Student: The target is hydrogenase maturation factor HypA from Acidobacteriota.

Target sequence: MHELSLAQTLLETVEAEARRRPGAHVVTVGVRVGELSGVDPEALSFSFEALVADTALAPLALAIERCPRRHRCPRCDFTFAATDSDFACPRCGSTPTRCVGGDELELTFLEVEEP

Starting minibinder: RRYSIAILKNLKKDITIYAEEIEVDEDDDYEIIAEGYMVIGDKIYPVRVKIKVEGGRASILDVEIIQ

Modelled complex:
Amino acid sequence: MHELSLAQTLLETVEAEARRRPGAHVVTVGVRVGELSGVDPEALSFSFEALVADTALAPLALAIERCPRRHRCPRCDFTFAATDSDFACPRCGSTPTRCVGGDELELTFLEVEEP
Amino acid sequence: RRYSIAILKNLKKDITIYAEEIEVDEDDDYEIIAEGYMVIGDKIYPVRVKIKVEGGRASILDVEIIQ
Repeated sequence: MHELSLAQTLLETVEAEARRRPGAHVVTVGVRVGELSGVDPEALSFSFEALVADTALAPLALAIERCPRRHRCPRCDFTFAATDSDFACPRCGSTPTRCVGGDELELTFLEVEEP
Repeated sequence: RRYSIAILKNLKKDITIYAEEIEVDEDDDYEIIAEGYMVIGDKIYPVRVKIKVEGGRASILDVEIIQ
């Protein structure tokens, strides 16, 4: 996943939504980026800022929510944040556990200002 | 005035979910249920969405197709 291409997609989406709302200015675009998405949030922010700087969409901020890798215990149905080295259920010690989240790559909100 | 559009667009797939515009209280955190629609390609489905309002921002937590 290339962060510049993703930033371009975010801008295209913002432009489309702004066209539906004459007179409005989008001030923030929110995204959710999972630990397992393959996307570096800092690189995404940098790419986004560079693309926005010379456009009519400026000023436009990018808000990133970082989502951890999450696993679910099959024994006690507990969902927890896991690391690369520790997938064991913190409640009961079960291994294996199942990965159930962490690959998010989603636009989740726009914040808009109108006169 | 400032407001939030709750949208969920998967950046890897052609699926977007929109909720109706909601007024947000910048001072409180809460969840609400709103009507919306899901767009897959050129098809549109009515949905019910759970929205988290946090810090004056509204984001979609969950989606249920309306029967």

Tutor: All structures and binding changes discussed here are computed predictions, not experimental observations.

Student: The first design changes binder Ala6 to Ser and Leu11 to Arg. Ala6 grazes target Thr108. Leu11, in a loop, nestles against target Leu6, Leu10, Leu105 and Glu106, with a backbone hydrogen bond to Leu105. What happens?

Tutor: It ranks far worse, so the starting design remains our baseline. No reliable bound structure emerges. Putting a charge among those leucines is the likely problem, though neither swap is tested alone.

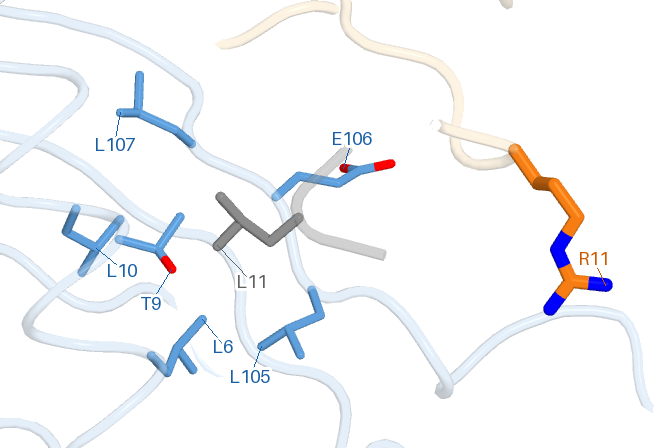
Binder Leu11 to Arg, overlaid on the earlier pose near target Leu6, Leu10 and Leu105, with the old side chain gray, the new one orange and target residues blue. The close-ups each come from a single predicted structure, whose polar contacts are dashed; the description keeps to bonds found in a majority of the models.

Student: What about binder Gly56 to Leu, at a loop position with no lasting target contact?

Tutor: This is predicted to be helpful and becomes the baseline. Leucine rests against target Glu111, probably supplying contact surface that glycine lacks, although a few contacts elsewhere drop away.

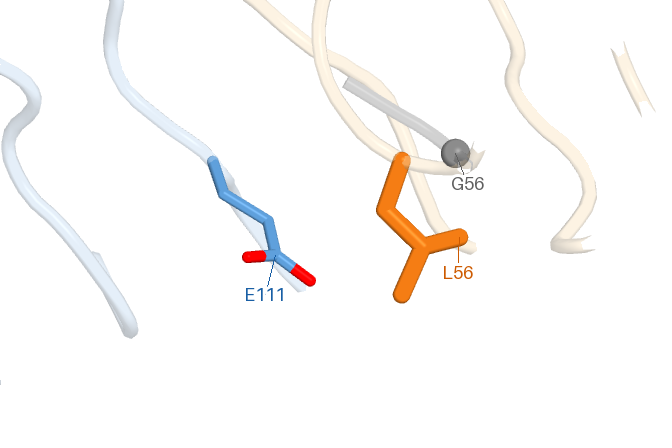
Binder Gly56 to Leu, beside target Glu111.

Student: With that leucine against target Glu111, how does binder Leu56 to Lys fare?

Tutor: It ranks worse, so leucine stays. Lysine only brushes the glutamate and forms no salt bridge. Close contact seems to matter more here than an opposite charge.

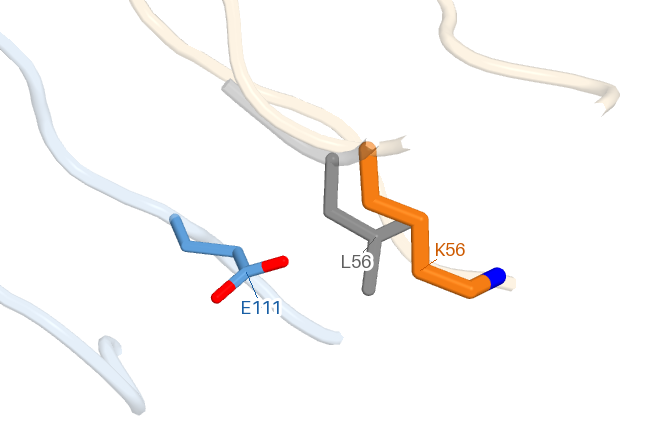
Binder Leu56 to Lys, beside target Glu111.

Student: Binder Arg57, in the fifth strand, lies against target Phe109. What does Arg57 to Leu do?

Tutor: It is predicted to impair binding greatly. Leucine still meets target Phe109, but binder Ile7 shifts off that ring, Ser4 loses its hydrogen bond and Leu56 loses its contact. The longer arginine may help keep its surroundings in place.

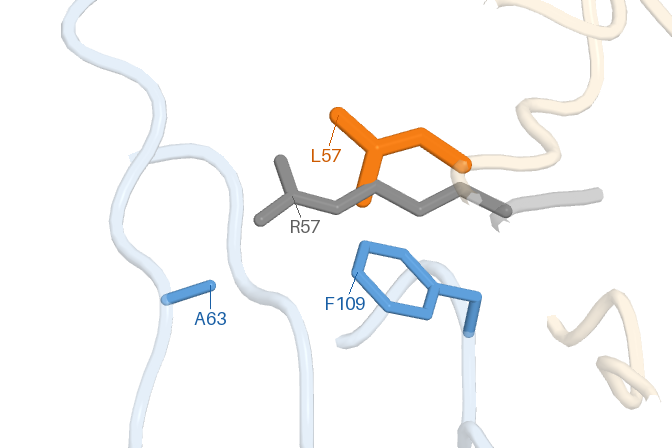
Binder Arg57 to Leu, with target Ala63 and Phe109.

Student: In the binder's first strand, Ile5 touches target Arg21, Leu110 and Val112, and bonds to Leu110's backbone. How about Ile5 to Lys?

Tutor: The design ranks worse. Lysine keeps the backbone bond and forms a salt bridge with target Glu17, but gives up the old side-chain contacts. The charge pair apparently cannot replace that nonpolar fit.

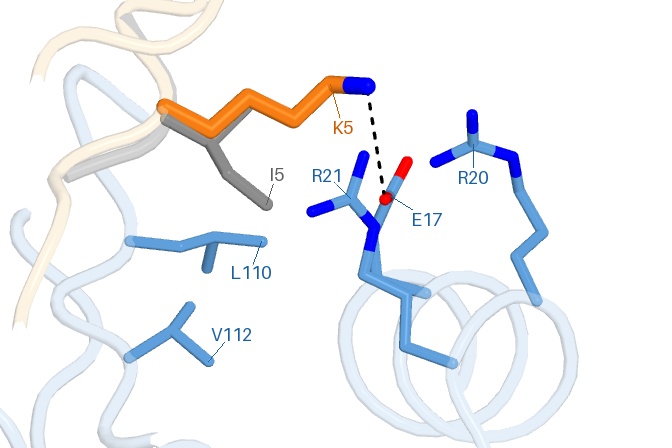
Binder Ile5 to Lys, near target Glu17, Arg21, Leu110 and Val112.

Student: Next come binder Arg1 to Lys and Arg57 to Trp. Arg1 lies along target Glu114, making a salt bridge and a backbone bond, while Arg57 touches target Phe109.

Tutor: The pair is predicted to be harmful. Lysine retains only the backbone bond. Tryptophan reaches target Ala63 and Phe109, while contacts along the binder's first strand rearrange. The lost salt bridge, the added bulk or both could be responsible.

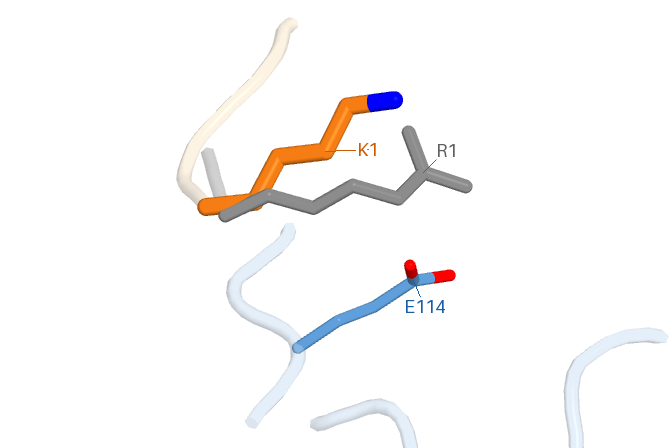
Binder Arg1 to Lys, beside target Glu114.

Student: And binder Tyr3 to Leu? This first-strand tyrosine touches target Arg21, Val112 and Glu114, hydrogen bonds to Glu114 and pairs with Val112's backbone.

Tutor: That swap is predicted to be harmless, ranking about the same, and the baseline keeps tyrosine. Leucine preserves the backbone bond and still leans on target Glu114, suggesting that the ring and hydroxyl are dispensable.

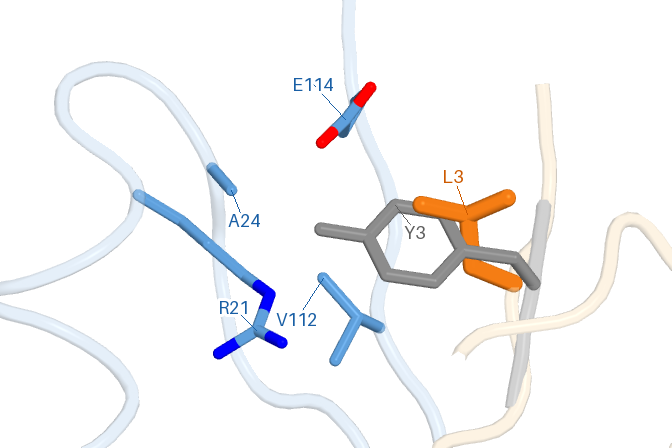
Binder Tyr3 to Leu, with target Arg21, Val112 and Glu114.

Student: Suppose binder Arg1 to Lys comes with Ser4 to Glu. Arg1 engages target Glu114, and Ser4, on the same binder strand, hydrogen bonds to the backbone of target Leu110.

Tutor: This ranks far worse, and the binder can no longer be placed with confidence. Glutamate may be too long to replace serine's bond, and it adds negative charge near an acidic target strand. Its share of the damage is not isolated, however.

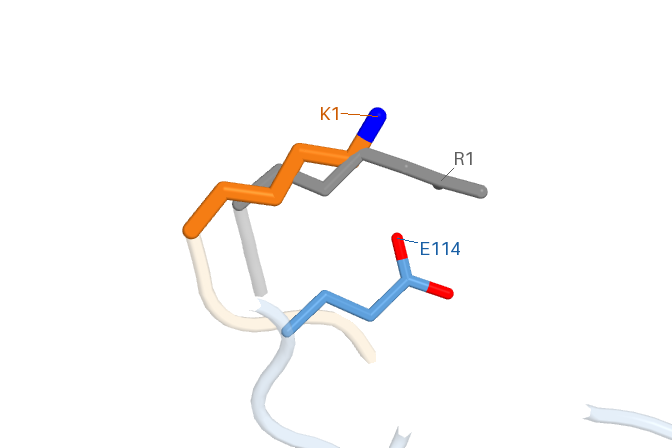
Binder Arg1 to Lys, shown with target Glu114.

Student: What of binder Glu21 to Met with Ser59 to Gly? Glu21, in the second strand, forms a salt bridge with target Arg21. Ser59, in the fifth, skims target Thr108 and Phe109.

Tutor: Together they are predicted to be very harmful. Methionine finds no stable partner, glycine only grazes target Thr108, and first-strand contacts shift. Losing the bridge and loosening a strand with glycine may both contribute.

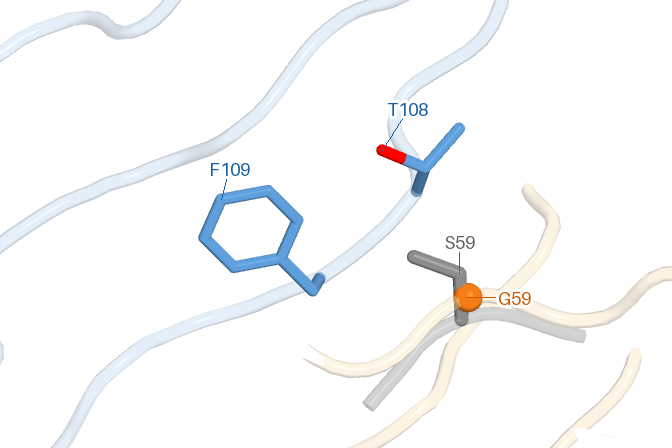
Binder Ser59 to Gly, near target Thr108 and Phe109.

Student: Binder Leu8, in the first strand, sits against target Glu106. What follows from Leu8 to Glu?

Tutor: It is predicted to impair binding. The contact persists, but now brings two negative charges together, and they probably repel.

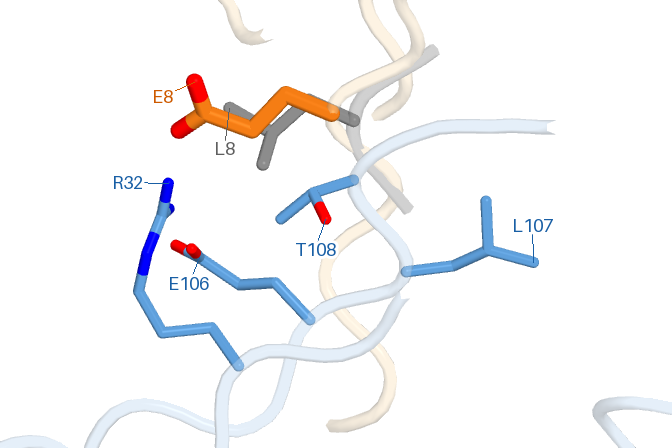
Binder Leu8 to Glu, with target Arg32, Glu106 and Thr108.

Student: How does binder Glu21 to Val do alone, at the position bridging to target Arg21?

Tutor: It ranks worse. Valine makes no lasting target contact. Binder Glu20 takes over the bridge to target Arg21, but binder Arg1 and Leu56 lose packing, so the substitute arrangement appears less favorable.

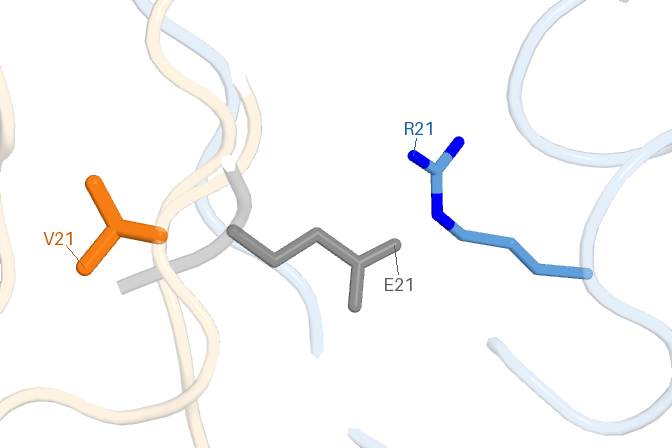
Binder Glu21 to Val, near target Arg21.

Student: Consider binder Ile7 to Leu with Ser59 to Glu. Ile7, in the first strand, contacts target Leu107 and Phe109, while Ser59 lightly meets target Thr108 and Phe109.

Tutor: This design ranks far better, and both swaps enter the baseline. Leucine settles against target Leu107 and Leu110. Glutamate lies on target Phe109 and forms a salt bridge with target Arg32, despite the like charge of target Glu65 nearby. A better nonpolar fit and the new bridge are plausible reasons, but neither swap can take the credit alone.

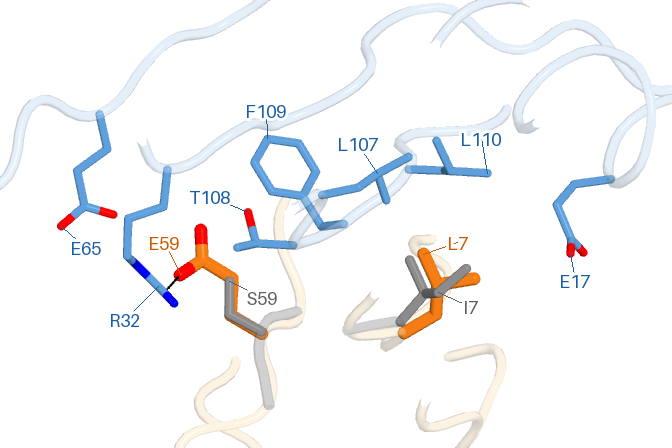
Binder Ile7 to Leu and Ser59 to Glu, with target Arg32, Glu65, Leu107, Phe109 and Leu110.

Student: What about binder Lys12 to Glu with Ala19 to Gly? Lys12, in a loop, touches target Leu105 and holds target Asp103 through a salt bridge and a hydrogen bond to its backbone. Ala19, in the second strand, has no regular target partner.

Tutor: The pair is predicted to improve binding and is carried forward. Glutamate keeps only the contact with target Leu105, and glycine gains none. The contacts do not explain this improvement.

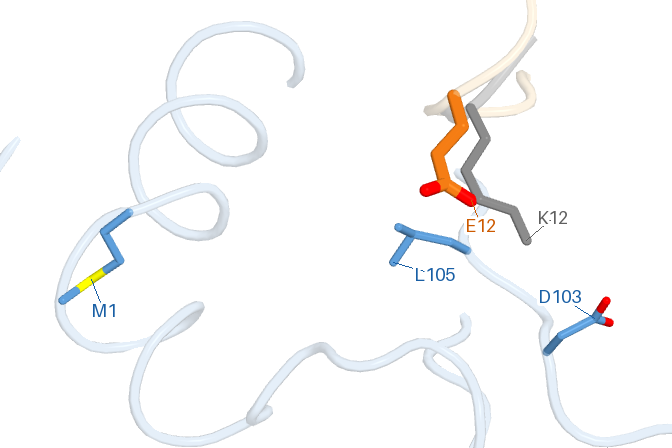
Binder Lys12 to Glu, near target Met1, Asp103 and Leu105.

Student: Binder Tyr3 still touches target Arg21, Val112 and Glu114. How does Tyr3 to Val compare?

Tutor: It ranks worse than the baseline. Only the backbone bond to target Val112 survives. Since leucine is tolerated in an earlier design and reaches target Glu114, valine may simply be too short.

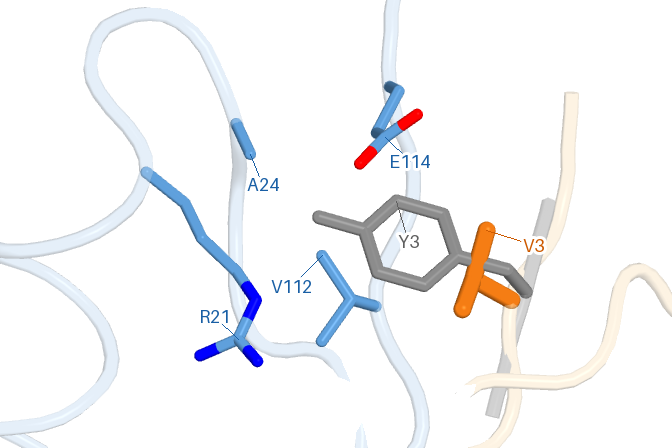
Binder Tyr3 to Val, with target Arg21, Val112 and Glu114.

Student: And binder Ile5 to Gly, where isoleucine meets target Arg21, Leu110 and Val112?

Tutor: That is predicted to be very harmful, leaving no dependable bound arrangement. Glycine removes the nonpolar side chain and probably makes the pairing strand more flexible.

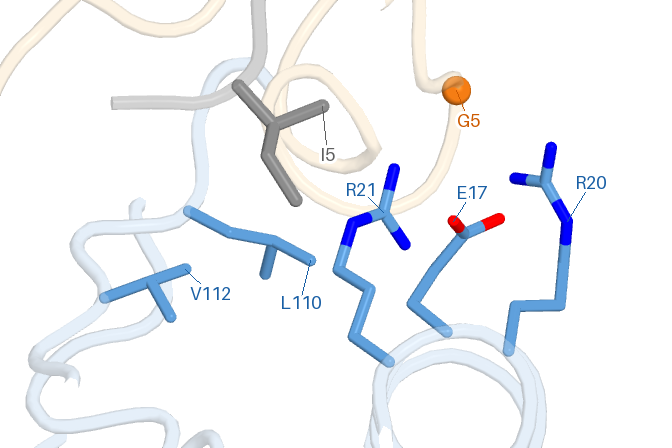
Binder Ile5 to Gly, overlaid on the earlier pose near target Arg21, Leu110 and Val112.

Student: How about binder Ser4 to Leu with Leu7 to Glu? Ser4 bonds to the backbone of target Leu110, and Leu7 touches target Leu107 and Leu110.

Tutor: The design ranks far worse, and how it would sit on the target is uncertain. Leucine lacks serine's hydroxyl, and glutamate would put a charge against nonpolar side chains. Either could account for the loss.

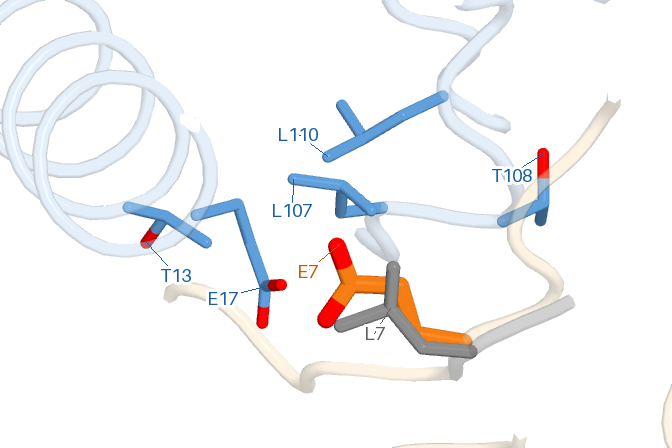
Binder Leu7 to Glu, with target Glu17, Leu107 and Leu110.

Student: Which design is best overall?

Tutor: The one combining binder Ile7 to Leu, Lys12 to Glu, Ala19 to Gly, Gly56 to Leu and Ser59 to Glu. It ranks far better than the start, with a confidently predicted interface.

Final sequence: RRYSIALLKNLEKDITIYGEEIEVDEDDDYEIIAEGYMVIGDKIYPVRVKIKVEGLRAEILDVEIIQ

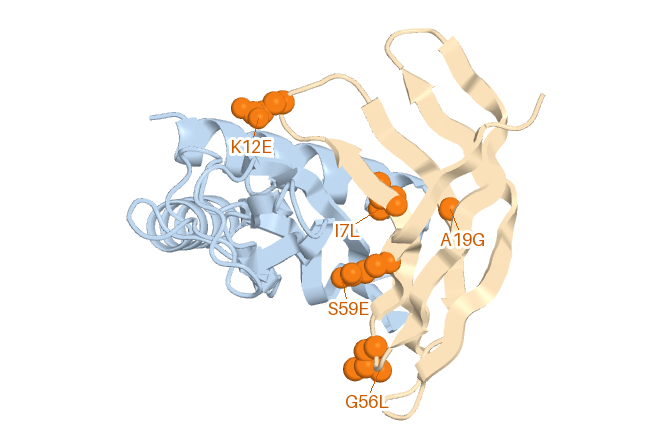
The final complex, with the target pale blue, the binder pale orange and side chains that differ from the start as orange spheres.

Student: So what does this target want from a binder?

Tutor: The predictions favor a first strand and adjoining loop that make backbone hydrogen bonds along target Leu105 to Glu114. Nonpolar side chains at binder positions 5, 7 and 11 cover the target's leucines and Val112. Binder position 3 seems to need the reach of tyrosine or leucine, while leucines at 8 and 56 suit target Glu106 and Glu111 better than the charged alternatives tried.

Around that core, the favored design pairs binder Arg1, Glu21 and Glu59 with target Glu114, Arg21 and Arg32, respectively. It keeps binder Arg57 against target Phe109 and a small hydrogen-bonding serine at binder position 4. The evidence for binder positions 1, 4, 7, 11, 12, 19 and 59 comes only from paired swaps, so it is less certain.

The predictions argue against charges in the nonpolar core, an acid facing target Glu106, and cutting back side chains as far as valine at binder position 3 or glycine at 5.